A binder that covers a site of mixed chemistry must bury its hydrocarbon while leaving its polar groups either a partner or access to water. One such site, on an amino acid kinase family protein from Planctomycetota, was largely helical, with aliphatic and aromatic side chains lying among arginines, a glutamine and a serine.

Target sequence: MRRVIKIGGSLLLRDALSDSIQAWAVRQPPAQTIGIVGGGELIDAVRRLDAAFPSPSSWLHWQCVGLLRTTFEWLAPQLSGWHIESTPEQFERLRRFPECHHHLVAVDAFYHAATPSPLPEDWTTTTDAIAGWLSILIGADELVLLKSCDVDTSRSLSELARQGVVDAALPMLADRLPPVRFVNLAAEADR

The starting design was a minibinder of 63 residues: MSLRQKVFLFIIIAYLFGDDPDSEEFDKEIKKFLKKFRKIEEKGDDDELFKLFLKFYEKFFKK

Backbone model:
Amino acid sequence: MRRVIKIGGSLLLRDALSDSIQAWAVRQPPAQTIGIVGGGELIDAVRRLDAAFPSPSSWLHWQCVGLLRTTFEWLAPQLSGWHIESTPEQFERLRRFPECHHHLVAVDAFYHAATPSPLPEDWTTTTDAIAGWLSILIGADELVLLKSCDVDTSRSLSELARQGVVDAALPMLADRLPPVRFVNLAAEADR
Amino acid sequence: MSLRQKVFLFIIIAYLFGDDPDSEEFDKEIKKFLKKFRKIEEKGDDDELFKLFLKFYEKFFKK
């Protein structure tokens, strides 16, 4: 079983984040778990800069992907026992050898300007949509979006995207996505 | 983290925490540095990136 998880960037400043991720992961059915990290406040800052001083969308999209290394490198040392995958070669190895380990993967190990992707290179595509693409790329059995708030799961991905809960590009992948699950990790930390 | 990522991050930080982020003069300077950053990053010239960083630092952090 393969599970892609996206660690929502809004979670990154929580003191007990690493403990919450570890406790949640241990409660899940055994799977190769492949995690990526959102940009959080860092990417919000880029949105503000771009609103004030517009840049070409494709150029800025790839600058943002590069900045995701920063949140990745900040979280990685806190996830004791996780395999840290920062290169394309390391990513390819985990694809070929699906052992039930927990992996944190740098986004630019599998997603950069030279790689084929159906995702638009603009603000409709941030880490939610990239996690969706990753789940397709590796044939994951589920995609889990770790959030800091509850999500109304009675709504479709398209409805959630219109409300800004997920990336607008994520519903574009809907017919190829594995089952998608939302987890409020802030509520899990209260347990 | 590459030099270009560090310089881009520095521009973002300066924008968020600059002395007067709402002033027209500050906005004009941020826009100018961002435009130069895009041109230099396209060429991959690390020496020019470092010069841009020093210019930006002197403009916003040195009195």

No affinity was measured for these designs, and every structure and outcome described is a computed prediction. Each variant was made from, and compared with, the best design so far, called the parent.

## Variant 1: positions 5 and 37

The first variant combined p.Gln5Asn and p.Phe37Leu. In the binder's first helix, Gln5 had hydrogen-bonded to the backbone of target Gly66; in its second, Phe37 had rested against target Trp59. The pair was computed to be unfavorable. No reliable binding mode emerged. The shorter amide may have failed to reach the backbone, but either replacement could have been responsible.

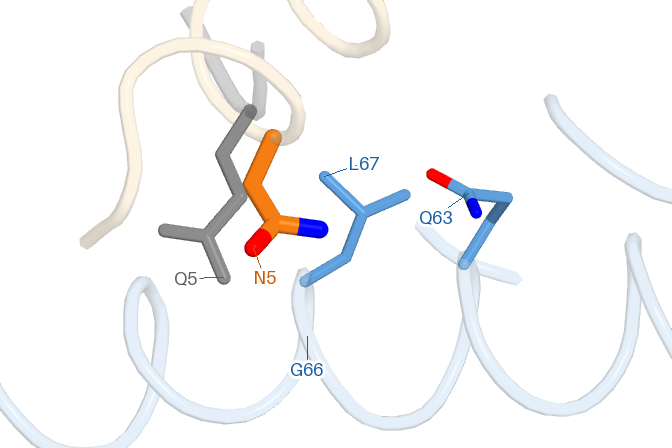
The replacement p.Gln5Asn near target Gln63, Gly66 and Leu67, with the old side chain gray, the new one orange and target residues blue. Dashes in these pictures mark polar contacts in a single prediction; the description keeps to bonds found in a majority of the models.

## Variant 2: positions 15 and 34

The replacements p.Tyr15Asn and p.Leu34His altered two residues that shared target Leu49, the tyrosine also touching target Arg48 and Phe53. The computed effect was strongly unfavorable. The binder could not be placed with confidence, plausibly because polar side chains made a poor cover for this hydrophobic patch.

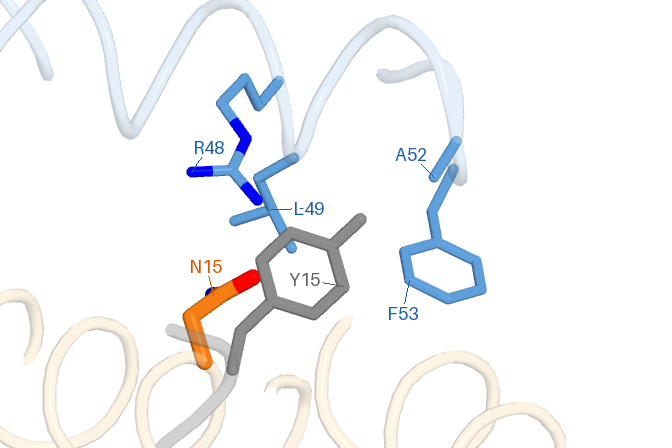
The replacement p.Tyr15Asn, overlaid on the parent's pose, with target Arg48, Leu49, Ala52 and Phe53.

## Variant 3: positions 34 and 41

Here p.Leu34Phe changed a contact with target Leu49, and p.Glu41Val changed a hydrogen-bond partner of target Trp59 and Gln63. Together they were computed to be unfavorable, and the starting design remained the parent. The complex was uncertain. A valine side chain cannot form hydrogen bonds, although that loss could not be separated from the added bulk at position 34.

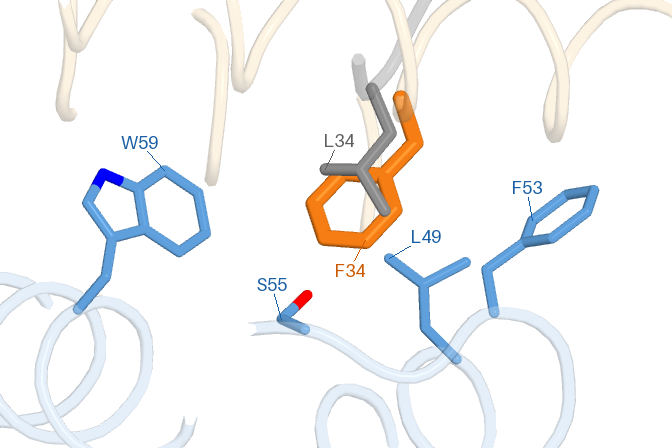
The replacement p.Leu34Phe with target Leu49, Phe53, Ser55 and Trp59.

## Variant 4: positions 5 and 41

This variant carried p.Gln5Arg, at the contact with target Gly66, and p.Glu41Gln, opposite target Trp59 and Gln63. It was computed to be favorable and became the parent.

Binder Gln41 kept both hydrogen bonds without carrying a charge. Binder Arg5 lay along target Leu67 and Arg69, hydrogen-bonded to target Thr70 and formed a salt bridge with target Glu73. Elsewhere, binder Leu9 gained contact with target Leu67, and binder Tyr15 with target Ala52. The wider footprint may have outweighed repulsion between the two arginines, though neither replacement was tested alone.

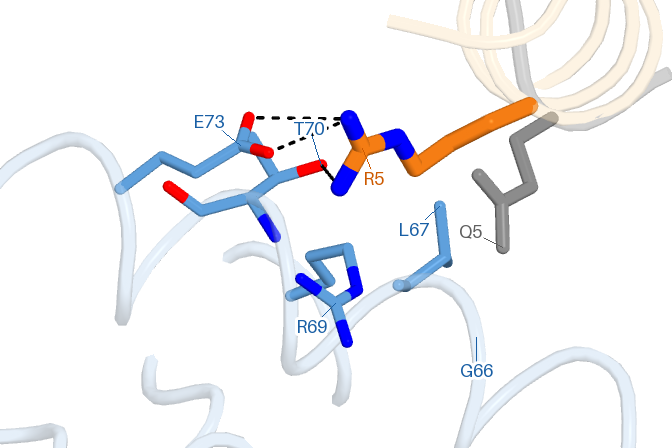
The replacement p.Gln5Arg with target Gly66, Leu67, Arg69, Thr70 and Glu73.

## Variant 5: positions 16 and 22

Next came p.Leu16Asn and p.Asp22Glu. The leucine had touched target Ala45, while the aspartate, in a loop, had no lasting target contact. The computed result was favorable, and both were carried forward. Binder Asn16 stayed against target Ala45 and added hydrogen bonds to its backbone and to target Arg48. Binder Glu22 remained unengaged, making the new bonds the likelier, though unproven, explanation.

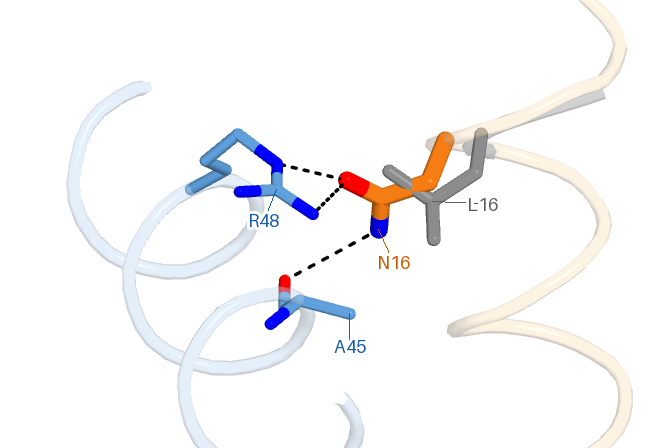
The replacement p.Leu16Asn with target Ala45 and Arg48.

## Variant 6: positions 12 and 41

The replacement p.Ile12Phe, over target Ala45 and Val46, accompanied p.Gln41Met, at the hydrogen bonds to target Trp59 and Gln63. This combination was computed to be highly unfavorable. With no dependable pose, two explanations remained open: the ring may have crowded the target helix, and methionine lacked the amide's bonding groups.

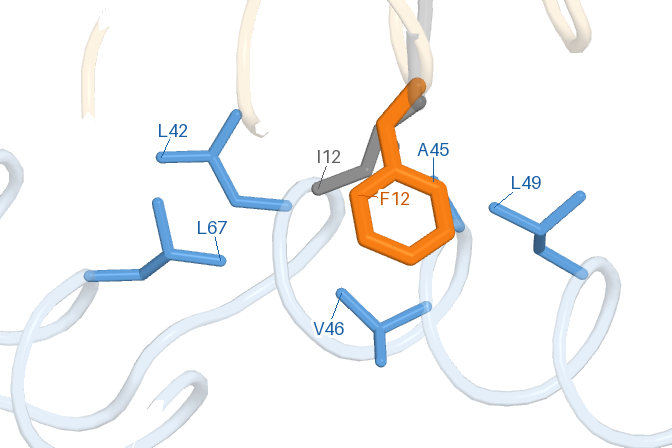
The replacement p.Ile12Phe with target Leu42, Ala45, Val46, Leu49 and Leu67.

## Variant 7: positions 9 and 15

Both p.Leu9Phe and p.Tyr15His fell in the first helix. The leucine had met target Leu42 and Leu67, and the tyrosine had spanned target Arg48, Leu49, Ala52 and Phe53. The prediction was strongly unfavorable, and the binding geometry was unresolved. Histidine may have covered the nonpolar surface less well, or phenylalanine may have been too large.

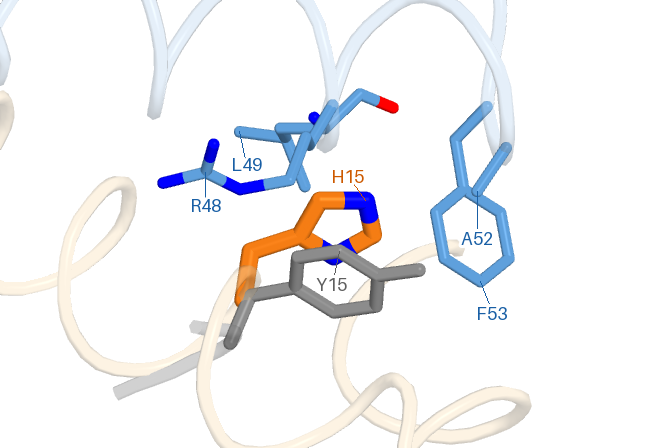
The replacement p.Tyr15His, overlaid on the parent's pose, with target Arg48, Leu49, Ala52 and Phe53.

## Variant 8: positions 9 and 34

Two leucines were exchanged in p.Leu9Gly and p.Leu34Phe, the first having touched target Leu42 and Leu67, the second target Leu49. The exchange was computed to be very unfavorable. No trustworthy complex resulted. Glycine removes the side chain and tends to destabilize helices, which may have compounded any misfit of the phenylalanine.

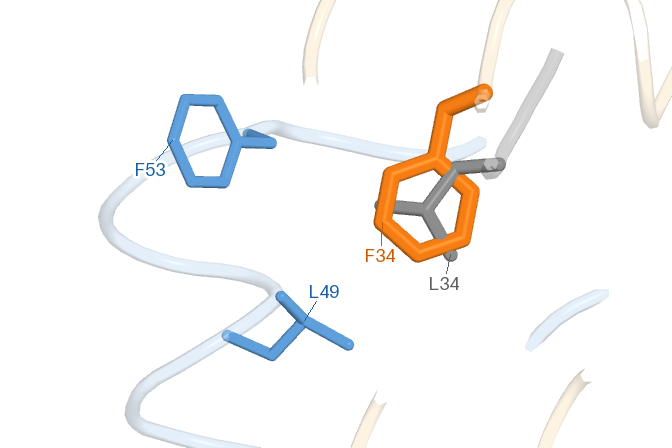
The replacement p.Leu34Phe with target Leu49 and Phe53.

## Variant 9: positions 15, 16 and 30

This variant joined p.Tyr15Met, p.Asn16Arg and p.Ile30Thr. The tyrosine had covered the patch around target Leu49 and Phe53, the asparagine had bonded to target Ala45 and Arg48, and the isoleucine had touched target Phe53. Their joint effect was computed to be strongly unfavorable. New contacts could not be assigned, but poorer burial of target Phe53 and repulsion from target Arg48 were both plausible.

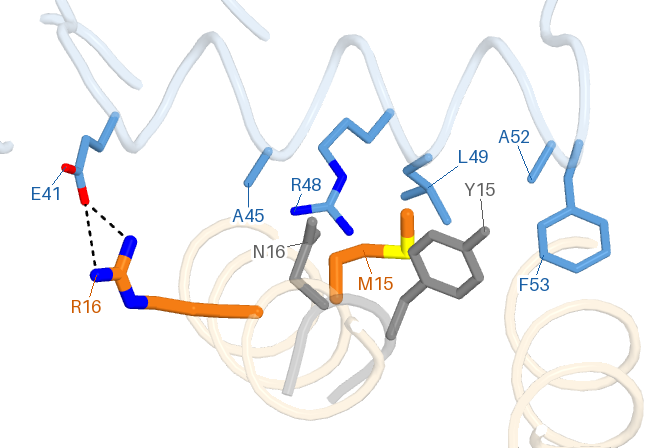
The replacements p.Tyr15Met and p.Asn16Arg with target Glu41, Ala45, Arg48, Leu49, Ala52 and Phe53.

## Variant 10: positions 16 and 34

Aromatic rings entered through p.Asn16Trp, at the bonds to target Ala45 and Arg48, and p.Leu34Phe, beside target Leu49. The computed outcome was highly unfavorable, with no settled pose. Tryptophan probably could not reproduce the small amide's bonds. Phenylalanine at position 34 had now appeared in three unfavorable variants, although never alone.

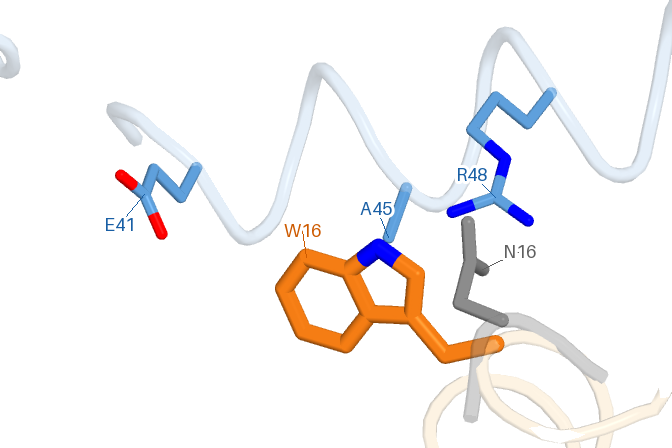
The replacement p.Asn16Trp with target Glu41, Ala45 and Arg48.

## Variant 11: positions 9 and 37

The replacement p.Leu9Val, facing target Leu42 and Leu67, was paired with p.Phe37Leu, facing target Trp59. The variant was computed to be unfavorable. Binder Leu37 still met the tryptophan, but Val9 only grazed target Leu67. Binder Arg5 gained target Gly66 while losing target Arg69 and the salt bridge, and binder Phe8 lost target Val46. Shorter side chains may thus have loosened the seating of the first helix.

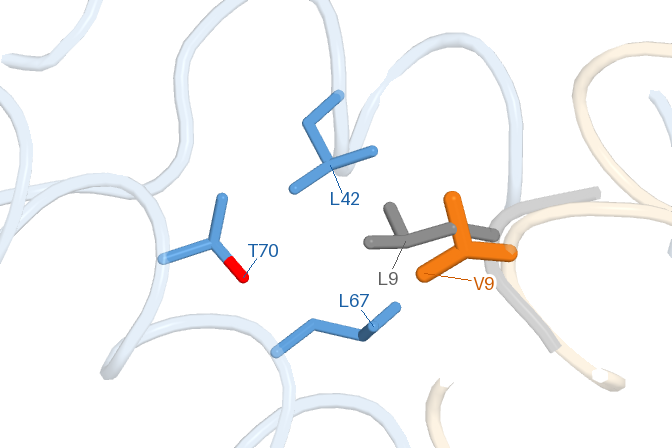
The replacement p.Leu9Val with target Leu42, Leu67 and Thr70.

## Variant 12: positions 5 and 16

Two starting residues returned with p.Arg5Gln and p.Asn16Leu. The arginine had reached target Leu67, Arg69 and Glu73, and the asparagine had bonded to target Ala45 and Arg48. The reversal was computed to be unfavorable. Binder Gln5 scarcely reached target Gly66, binder Leu16 touched target Ala45 without hydrogen bonds, and binder Leu9 lost target Leu42. At least one of the removed residues therefore seemed to matter.

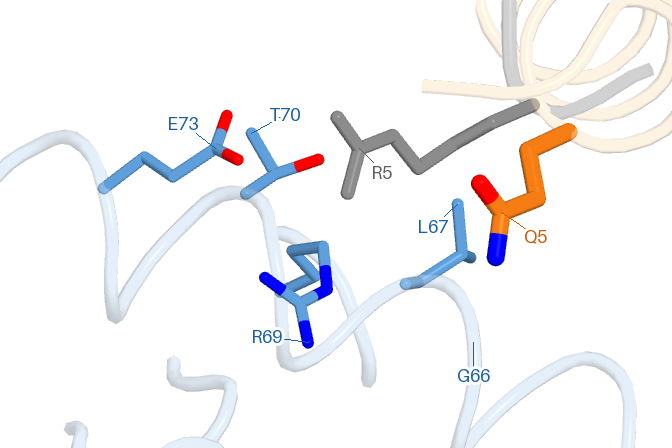
The replacement p.Arg5Gln with target Gly66, Leu67, Arg69, Thr70 and Glu73.

## Variant 13: position 37

A single replacement, p.Phe37His, changed the ring lying against target Trp59. It was computed to be strongly unfavorable, and no convincing pose remained. Since leucine had been able to keep this contact in variant 11, the position probably depended more on a nonpolar surface than on a ring as such.

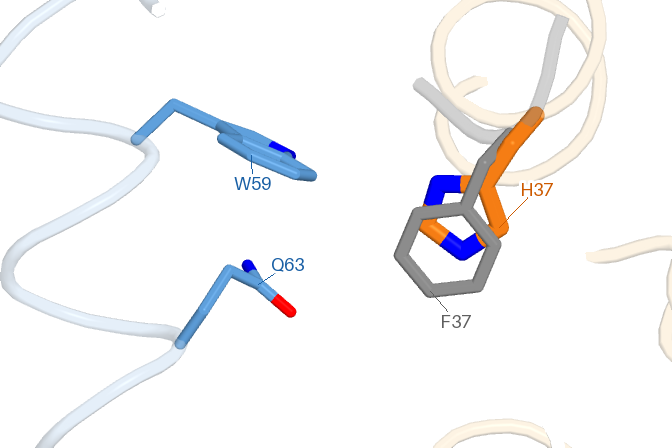
The replacement p.Phe37His, overlaid on the parent's pose, with target Trp59 and Gln63.

## Variant 14: position 12

On its own, p.Ile12Val removed one carbon from the side chain over target Ala45 and Val46. The computed effect was favorable, giving a new parent. Valine kept both contacts, and binder Arg5 now touched target Gly66 and hydrogen-bonded to its backbone. The smaller residue may have let the helix settle closer, a reading consistent with the poor outcome of the Phe12 variant.

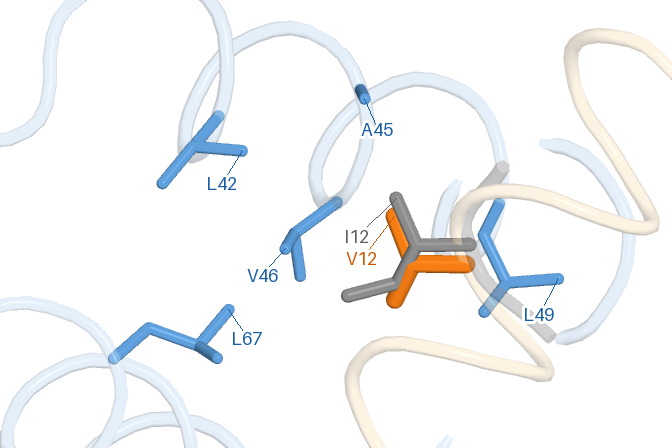
The replacement p.Ile12Val with target Leu42, Ala45, Val46, Leu49 and Leu67.

## Variant 15: positions 4, 30 and 52

Of p.Arg4Ser, p.Ile30Leu and p.Leu52Ala, only the second altered a persistent contact, with target Phe53. The set was computed to be about neutral and was not kept. Binder Leu30 merely brushed target Leu49 and Phe53. Binder Ile11 gained contact with target Leu49 as binder Leu34 lost it, perhaps balancing the exchange.

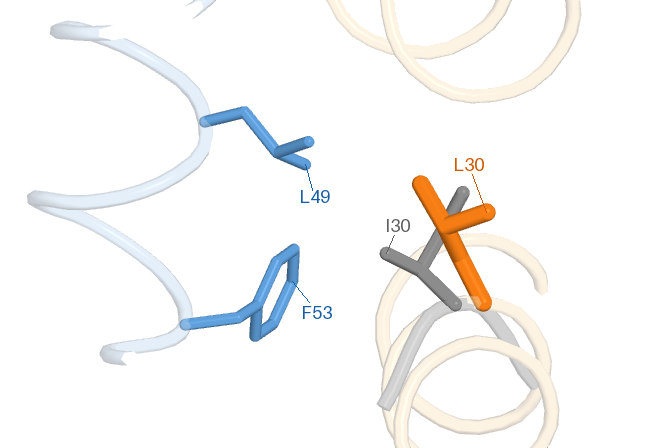
The replacement p.Ile30Leu with target Leu49 and Phe53.

## Variant 16: positions 27, 39 and 51

Three charges were reversed by p.Asp27Arg, p.Lys39Glu and p.Lys51Glu. The aspartate had touched target Phe53, while neither lysine had consistently met the target. The variant was computed to be favorable and was retained. Binder Arg27 also lay against target Phe53, and the glutamates formed no lasting target contact. Arginine can sit well on an aromatic ring, but the contacts themselves did not explain the gain.

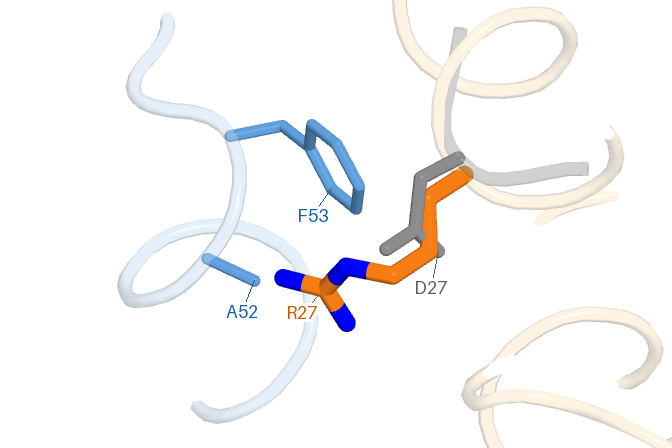
The replacement p.Asp27Arg with target Ala52 and Phe53.

## What the site favored

Variant 16 was the best design overall, computed to be far more favorable than the start, with a confidently modelled interface. It carried p.Gln5Arg, p.Ile12Val, p.Leu16Asn, p.Asp22Glu, p.Asp27Arg, p.Lys39Glu, p.Glu41Gln and p.Lys51Glu.

Final sequence: MSLRRKVFLFIVIAYNFGDDPESEEFRKEIKKFLKKFREIQEKGDDDELFELFLKFYEKFFKK

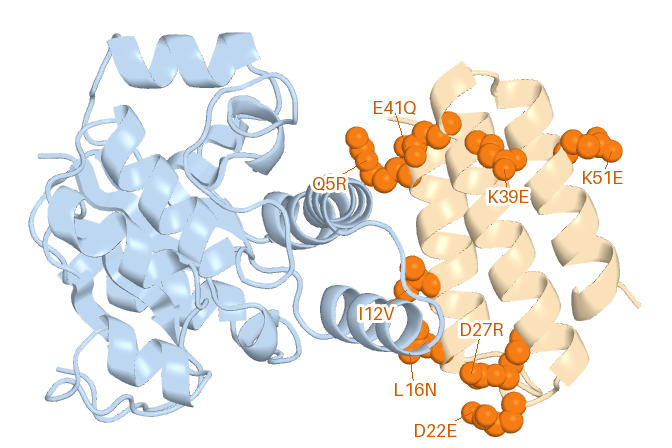
The final complex, with the target pale blue, the binder pale orange and side chains that differ from the start as orange spheres.

The predictions favored a closely fitted nonpolar center on two binder helices. On the first, Phe8, which was never varied, touched target Val46, Trp59, Leu60, Gln63 and Leu67. Beside it, the preferred residues were leucine at position 9 against target Leu67, a compact valine at 12 over target Ala45 and Val46, and tyrosine at 15 across target Leu49, Ala52 and Phe53. On the second, binder Arg27, Ile30, Lys31 and Leu34 gathered around target Phe53, while binder Phe37 met target Trp59.

Around that center, the predictions favored polar side chains of suitable reach: asparagine at 16 for the target's Ala45 backbone and Arg48, glutamine at 41 for target Trp59 and Gln63, and arginine at 5 for the target's Gly66 backbone. That arginine's earlier salt bridge was absent from the final model. Binder Arg38, also never varied, hydrogen-bonded to target Ser55.

The clearest thing to avoid was histidine at position 37. On the weaker evidence of combined replacements, the predictions also disfavored large rings at 9, 12, 16 and 34, shorter side chains at 5 and 9, loss of the tyrosine at 15, and nonpolar residues in place of the hydrogen-bonding ones at 16 and 41.